# Shaping a minibinder for the MG337 homolog

The target is the uncharacterized MG337 homolog from Mycoplasma pneumoniae. Its site combines helices and neighboring loops, with both hydrophobic and charged side chains.

Target sequence: MDRKIREQIIAIYSNLQHKQDLTQFAHCLTTKADDNCEDFFNLGLQFQNNQLTALGFNGEGCIISTIASELTLSALEGKTIKEAIVLLEQFMEAVQTGSLSTPLPQALQLLWDFQIDQKRLNCLLLTPQNLLQWLKDFSH

Starting minibinder, 71 residues: EAYIMMLAREGYEREMEKVKQQIADNAAEAKKVKKGSAAGKEAKRQKQVLLNEKAKLPKMHRQLVRWLEEE

Predicted complex (target, then binder):
Amino acid sequence: MDRKIREQIIAIYSNLQHKQDLTQFAHCLTTKADDNCEDFFNLGLQFQNNQLTALGFNGEGCIISTIASELTLSALEGKTIKEAIVLLEQFMEAVQTGSLSTPLPQALQLLWDFQIDQKRLNCLLLTPQNLLQWLKDFSH
Amino acid sequence: EAYIMMLAREGYEREMEKVKQQIADNAAEAKKVKKGSAAGKEAKRQKQVLLNEKAKLPKMHRQLVRWLEEE
């Protein structure tokens, strides 16, 4: 792995901005992976005027699932529910196809640029996938 | 390689100092309120949250070091 990428991952993992207690969040969910990823995260969401005004997480995970949680929540901050769904769909499609057609918000673009190994895709997509499903269910 | 491990160590030490300061700040605020009040109960809850976060930092650092050694 490139040295610059390792330095960026260290910086993110060593200063998580969205890891926090979730007691004050109006909406919480817990992720689980059943396959090769035993990581789990609790995710908290706060809405105001149909916009994600605060997001947080805690839980137990490997370095990849932890940085993916941090960067995903960072990218969705301030977005409407509809915008968040579109961004998560774009990111997940890009990871699955190996090709990104439209620039992503800075945090998701950074996560894409890390070129996470295909063996770790379950951990990479744990939080994005669970958030996407929850937001779709909530918006119905 | 030694540089990468130094960055990981410095990040750990920085996070440890942050949580220690948060514990100290919460303790100072707790002294300003009555223990049985809503504010006092919240300070006690937050103390336990911060102690739990502090206790997890060594494990998070070991996970980072292990990941760096695996590449």

All structures and outcomes here are computed predictions, and none has been measured in an experiment. Each step makes substitutions in the parent, meaning the best binder so far, and is judged against it.

## Contacts along both binder helices

Step 1. What does L7I/E15V do in the binder's first helix?

Result: The pair is predicted to be severely damaging. In the parent, Leu7 rests against target Glu7 and Ile10, and Glu15 against target Ser14. The variant cannot be placed reliably on the target. Two new beta-branched side chains may suit this helix poorly, but their effects cannot be separated.

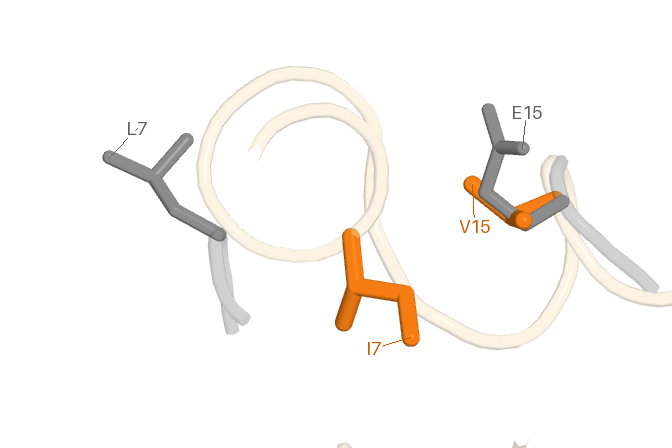
L7I/E15V, with the parent overlaid on the new pose, old side chains gray and new ones orange; target residues, otherwise blue, are too distant to draw. In every panel, a dashed line is a polar contact in that particular model; only those that persist from model to model count as bonds in the text.

Step 2. How does K59H/M60L fare in the second helix?

Result: It is predicted to be damaging. Binder His59 lacks lysine's salt bridge to target Glu60. Binder Leu60 touches target Tyr13, Cys62 and Ile63, but the backbone hydrogen bond to Tyr13 disappears. The binder shifts, and its Arg45 loses a salt bridge to target Asp21. New contacts along the first helix apparently do not compensate.

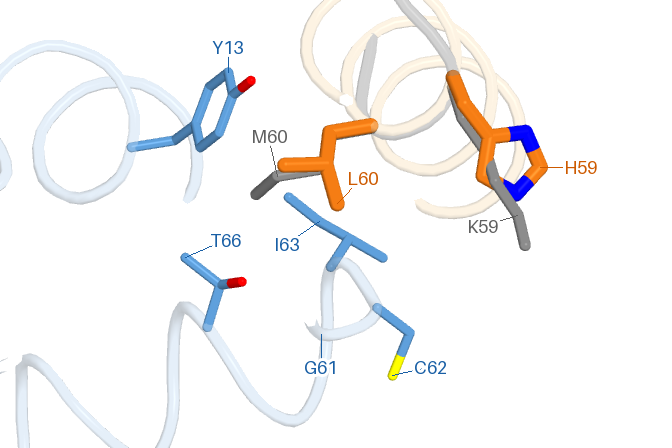
K59H/M60L near target Tyr13, Cys62 and Ile63, with the parent overlaid on the new pose.

Step 3. What follows from I4L, early in the first helix?

Result: I4L is predicted to be advantageous and is carried forward. Binder Leu4 keeps isoleucine's contacts with target Arg6 and Ile10 and adds Glu7. Binder Tyr3 also reaches target Glu7, and binder Trp67 reaches target Arg6, although some other contacts lapse. Branching farther from the backbone probably fits this face of the target helix better.

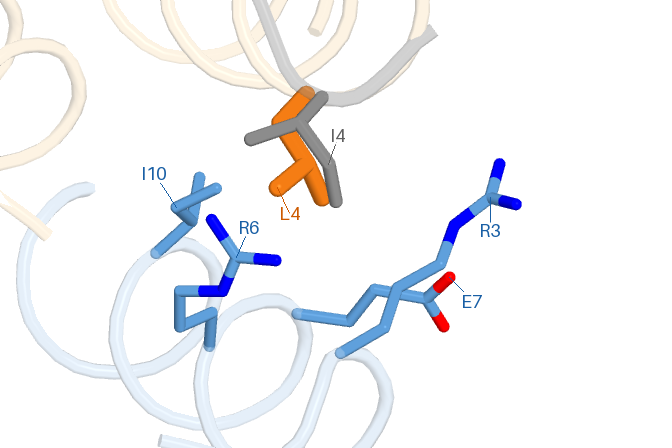
I4L beside target Arg3, Arg6, Glu7 and Ile10.

## Around target Ser14 and Asp21

Step 4. What is the effect of E15N/V49I, one substitution in each helix?

Result: The combination is predicted to be strongly damaging. Binder Asn15 replaces glutamate's packing against target Ser14 with a hydrogen bond to its backbone. Binder Ile49 lies against target Asp21, as valine did. These contacts do not explain the drop, and neither substitution is isolated.

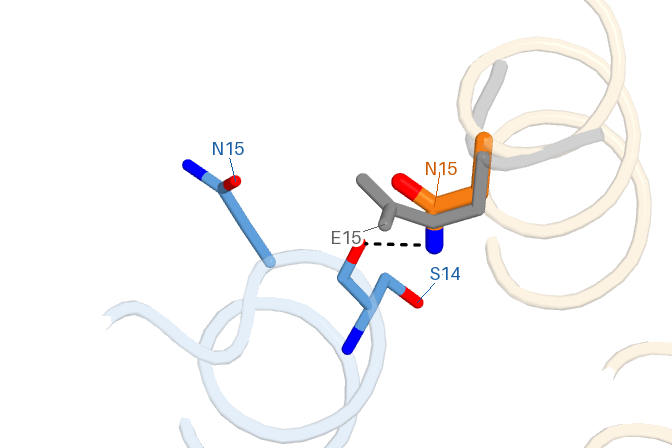
E15N near target Ser14 and Asn15.

Step 5. What does E15T do alone?

Result: It is predicted to be tolerated, with no real change, so the parent stays. Binder Thr15 also trades packing for a hydrogen bond to the backbone of target Ser14. A short polar side chain seems to fit, though that bond brings no evident gain.

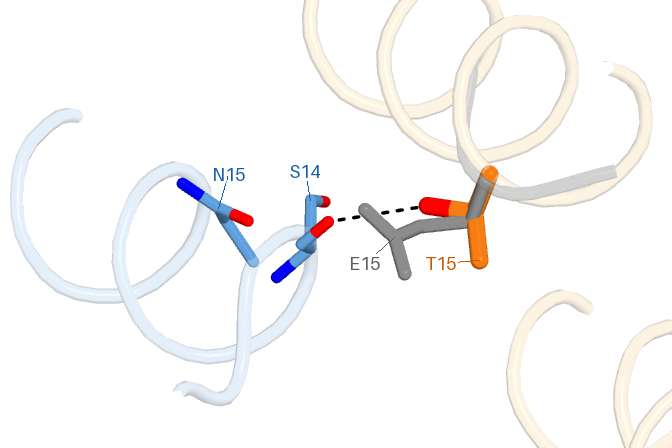
E15T near target Ser14 and Asn15.

## The binder's C-terminal end

Step 6. How does the design respond to W67V, late in the second helix?

Result: W67V is predicted to be severely damaging. Binder Trp67 spans target Met1, Arg6, Ile9 and Ile63, whereas valine leaves no dependable pose. The broad indole ring probably covers this largely hydrophobic patch in a way a small side chain cannot.

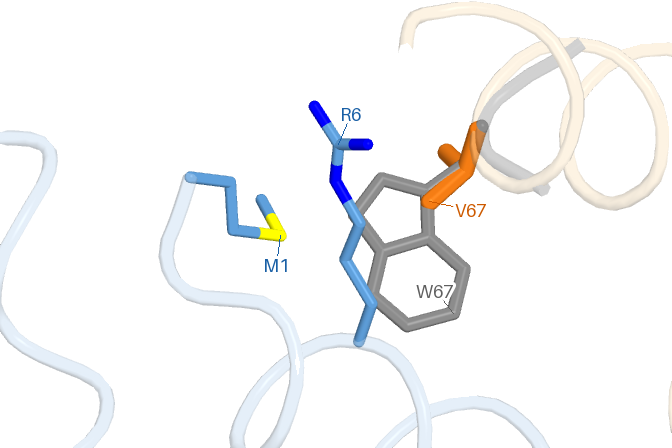
W67V with target Met1 and Arg6, the parent overlaid on the new pose.

Step 7. What about G11A/E71Q, in the first helix and the terminal loop?

Result: The pair is predicted to be tolerated, without benefit, and is not kept. Binder Ala11, like glycine, only grazes target Ser14. Binder Gln71 settles against target Arg6, which glutamate hardly reached. Elsewhere, binder Glu1 gains a salt bridge to that arginine while binder Met60 loses its backbone hydrogen bond to target Tyr13, so gains and losses may cancel.

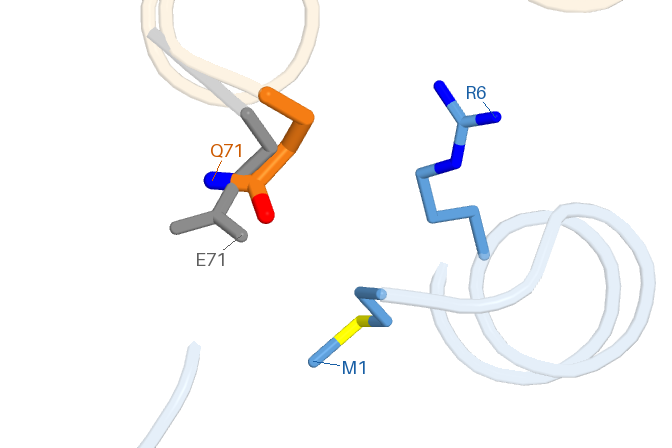
E71Q beside target Met1 and Arg6.

## The target's loops and the binder's termini

Step 8. What happens with E53T in the second helix?

Result: It is predicted to be heavily damaging. Binder Glu53 only skims target Gln20 and Asp21, while Thr53 hydrogen bonds to the backbone of target Gly59 in a shifted pose. Binder Tyr3 loses target Arg3 and Glu7, and binder Leu4 loses target Arg6. The new bond seems to come at the expense of first-helix packing.

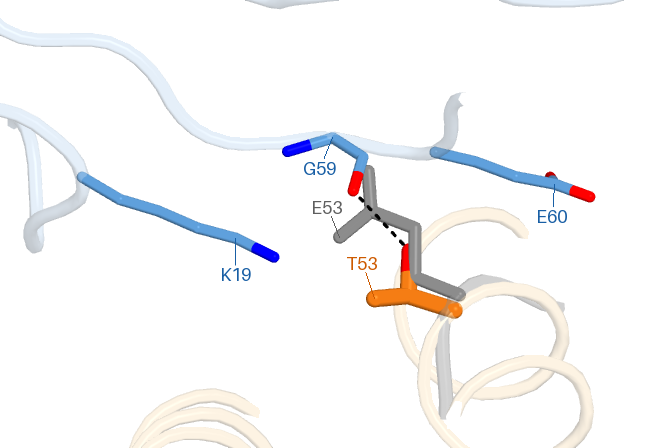
E53T near target Lys19, Gly59 and Glu60, with the parent overlaid on the new pose.

Step 9. How does E1D/Q63K, at the N-terminus and in the second helix, compare with the parent?

Result: It is predicted to be advantageous and becomes the new parent. Binder Asp1 retains glutamate's salt bridge to target Arg3. Binder Lys63 exchanges glutamine's hydrogen bond to target Tyr13 for a salt bridge with target Glu60 and a hydrogen bond to the backbone of target Gly61. A positive charge plausibly suits this acidic loop, although neither substitution is tested alone.

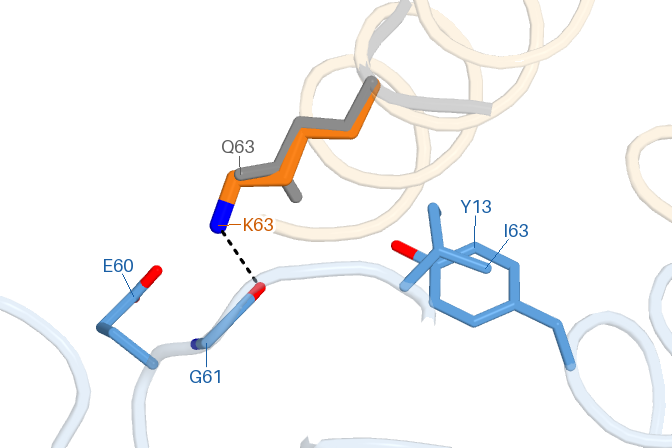
Q63K among target Tyr13, Glu60, Gly61 and Ile63.

Step 10. What does the charge reversal K56D do in the second helix?

Result: K56D is predicted to be tolerated but neutral, and is left behind. Binder Lys56 has no stable partner, whereas Asp56 pairs with target Lys19. Meanwhile binder Lys59 loses its salt bridge to target Glu60, perhaps an even exchange.

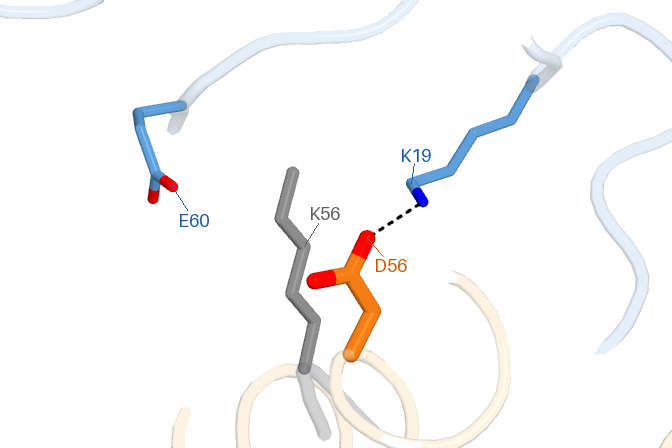
K56D with target Lys19 and Glu60.

Step 11. What comes of combining E15N/E71Q?

Result: Together they are predicted to be advantageous, and both are kept. Binder Asn15 hydrogen bonds to the backbone of target Ser14, where glutamate simply packed. Binder Gln71 lies against target Arg6 in place of a salt bridge. Neutral amides may suit these positions, but neither brought improvement with other partners in steps 4 and 7, so context probably matters. This also casts suspicion on V49I in step 4.

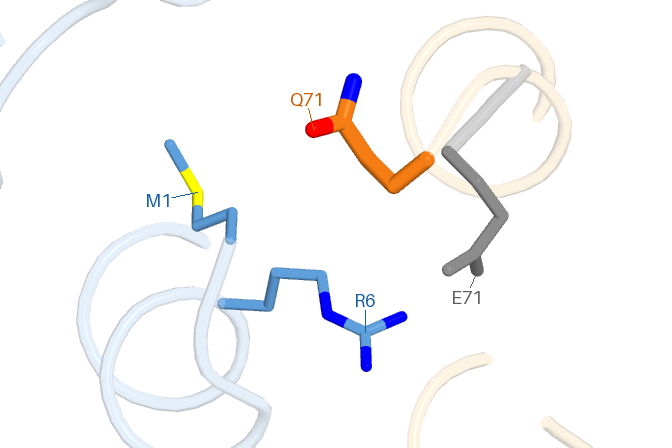
E71Q next to target Met1 and Arg6.

## Facing target Glu7, Tyr13 and Asp21

Step 12. What is the effect of shortening a side chain in each helix with L7V/R45T?

Result: The pair is predicted to be slightly damaging. Binder Leu7 rests on target Glu7, which Val7 scarcely reaches. Binder Thr45 gives up arginine's salt bridge to target Asp21 and hydrogen bond to target Thr23, and binder Val49 also leaves that aspartate. Lost reach probably accounts for the small cost.

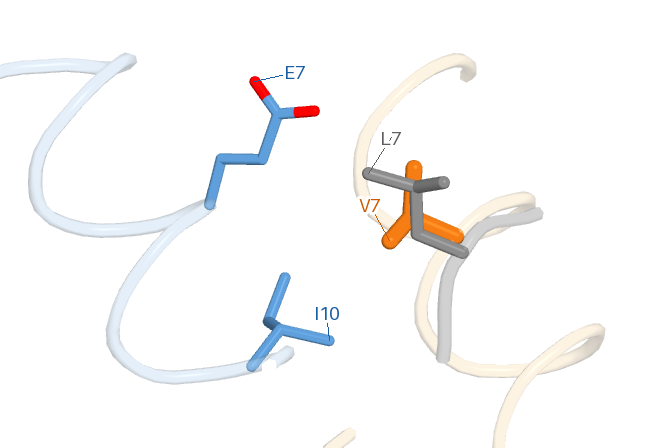
L7V opposite target Glu7 and Ile10.

Step 13. How does L57V/M60Q fare in the second helix?

Result: It is predicted to be tolerated, about level with the parent, which stays. Binder position 57 makes no lasting target contact either way. Binder Gln60 preserves methionine's packing and backbone hydrogen bond with target Tyr13, and hydrogen bonds to target Lys19 instead of resting against it. Its similar length may let glutamine stand in.

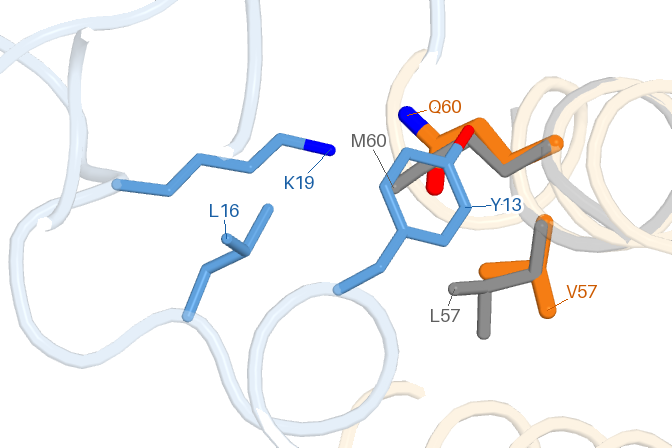
L57V/M60Q with target Tyr13, Leu16 and Lys19.

Step 14. What does Q46L do, earlier in the same helix?

Result: Q46L is predicted to be tolerated, making little difference, and is not adopted. Binder Gln46 only brushes target Asp21, and leucine finds no steady partner, suggesting a peripheral position. Binder Glu53 gains a salt bridge to target Lys19 as binder Lys63 loses one to target Glu60.

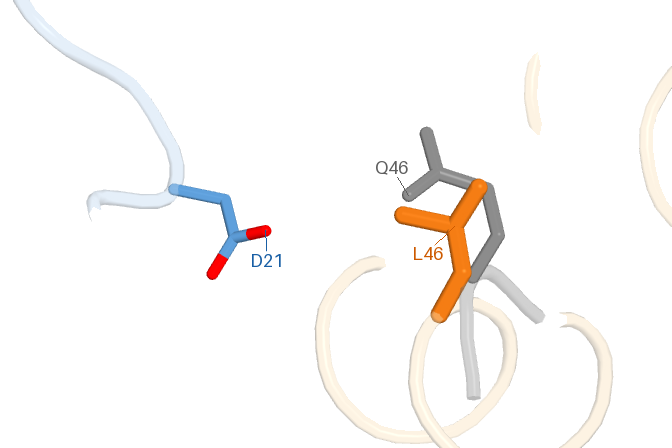
Q46L near target Asp21.

## The whole interface

The best design carries E1D/I4L/E15N/Q63K/E71Q, a set predicted to be strongly advantageous over the start.

Its sequence: DAYLMMLAREGYERNMEKVKQQIADNAAEAKKVKKGSAAGKEAKRQKQVLLNEKAKLPKMHRKLVRWLEEQ

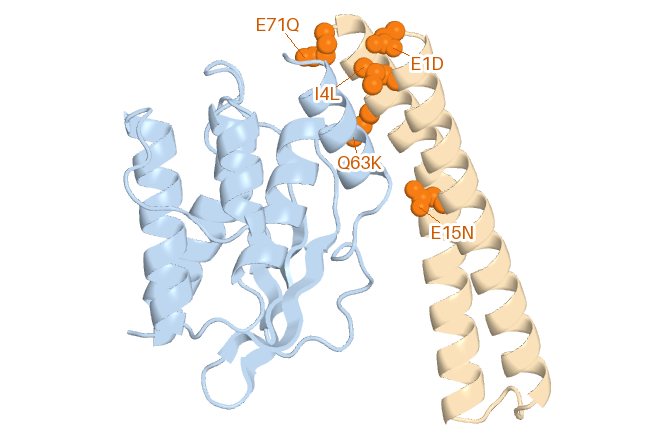
The final complex, with the target pale blue, the binder pale orange and side chains that differ from the start as orange spheres.

The predictions favor a hydrophobic core against the target's helices. Binder Leu4 fits across target Arg6, Glu7 and Ile10, and the large aromatic Trp67 covers target Met1, Arg6, Ile9 and Ile63. Binder Leu64 and Leu68, never varied, also meet target Ile10. Binder position 60 accepts methionine or glutamine against target Tyr13.

Around this core, the favored design matches charges: binder Lys59 and Lys63 face target Glu60, binder Arg45 faces target Asp21, and binder Asp1 faces target Arg3. Neutral amides at binder positions 15 and 71 are favored as a pair.

The predictions argue against shrinking binder Trp67 to valine, against threonine at binder position 53, and against the pairs L7I/E15V, K59H/M60L, E15N/V49I and, mildly, L7V/R45T. They give little reason to add a polar contact when it displaces existing ones.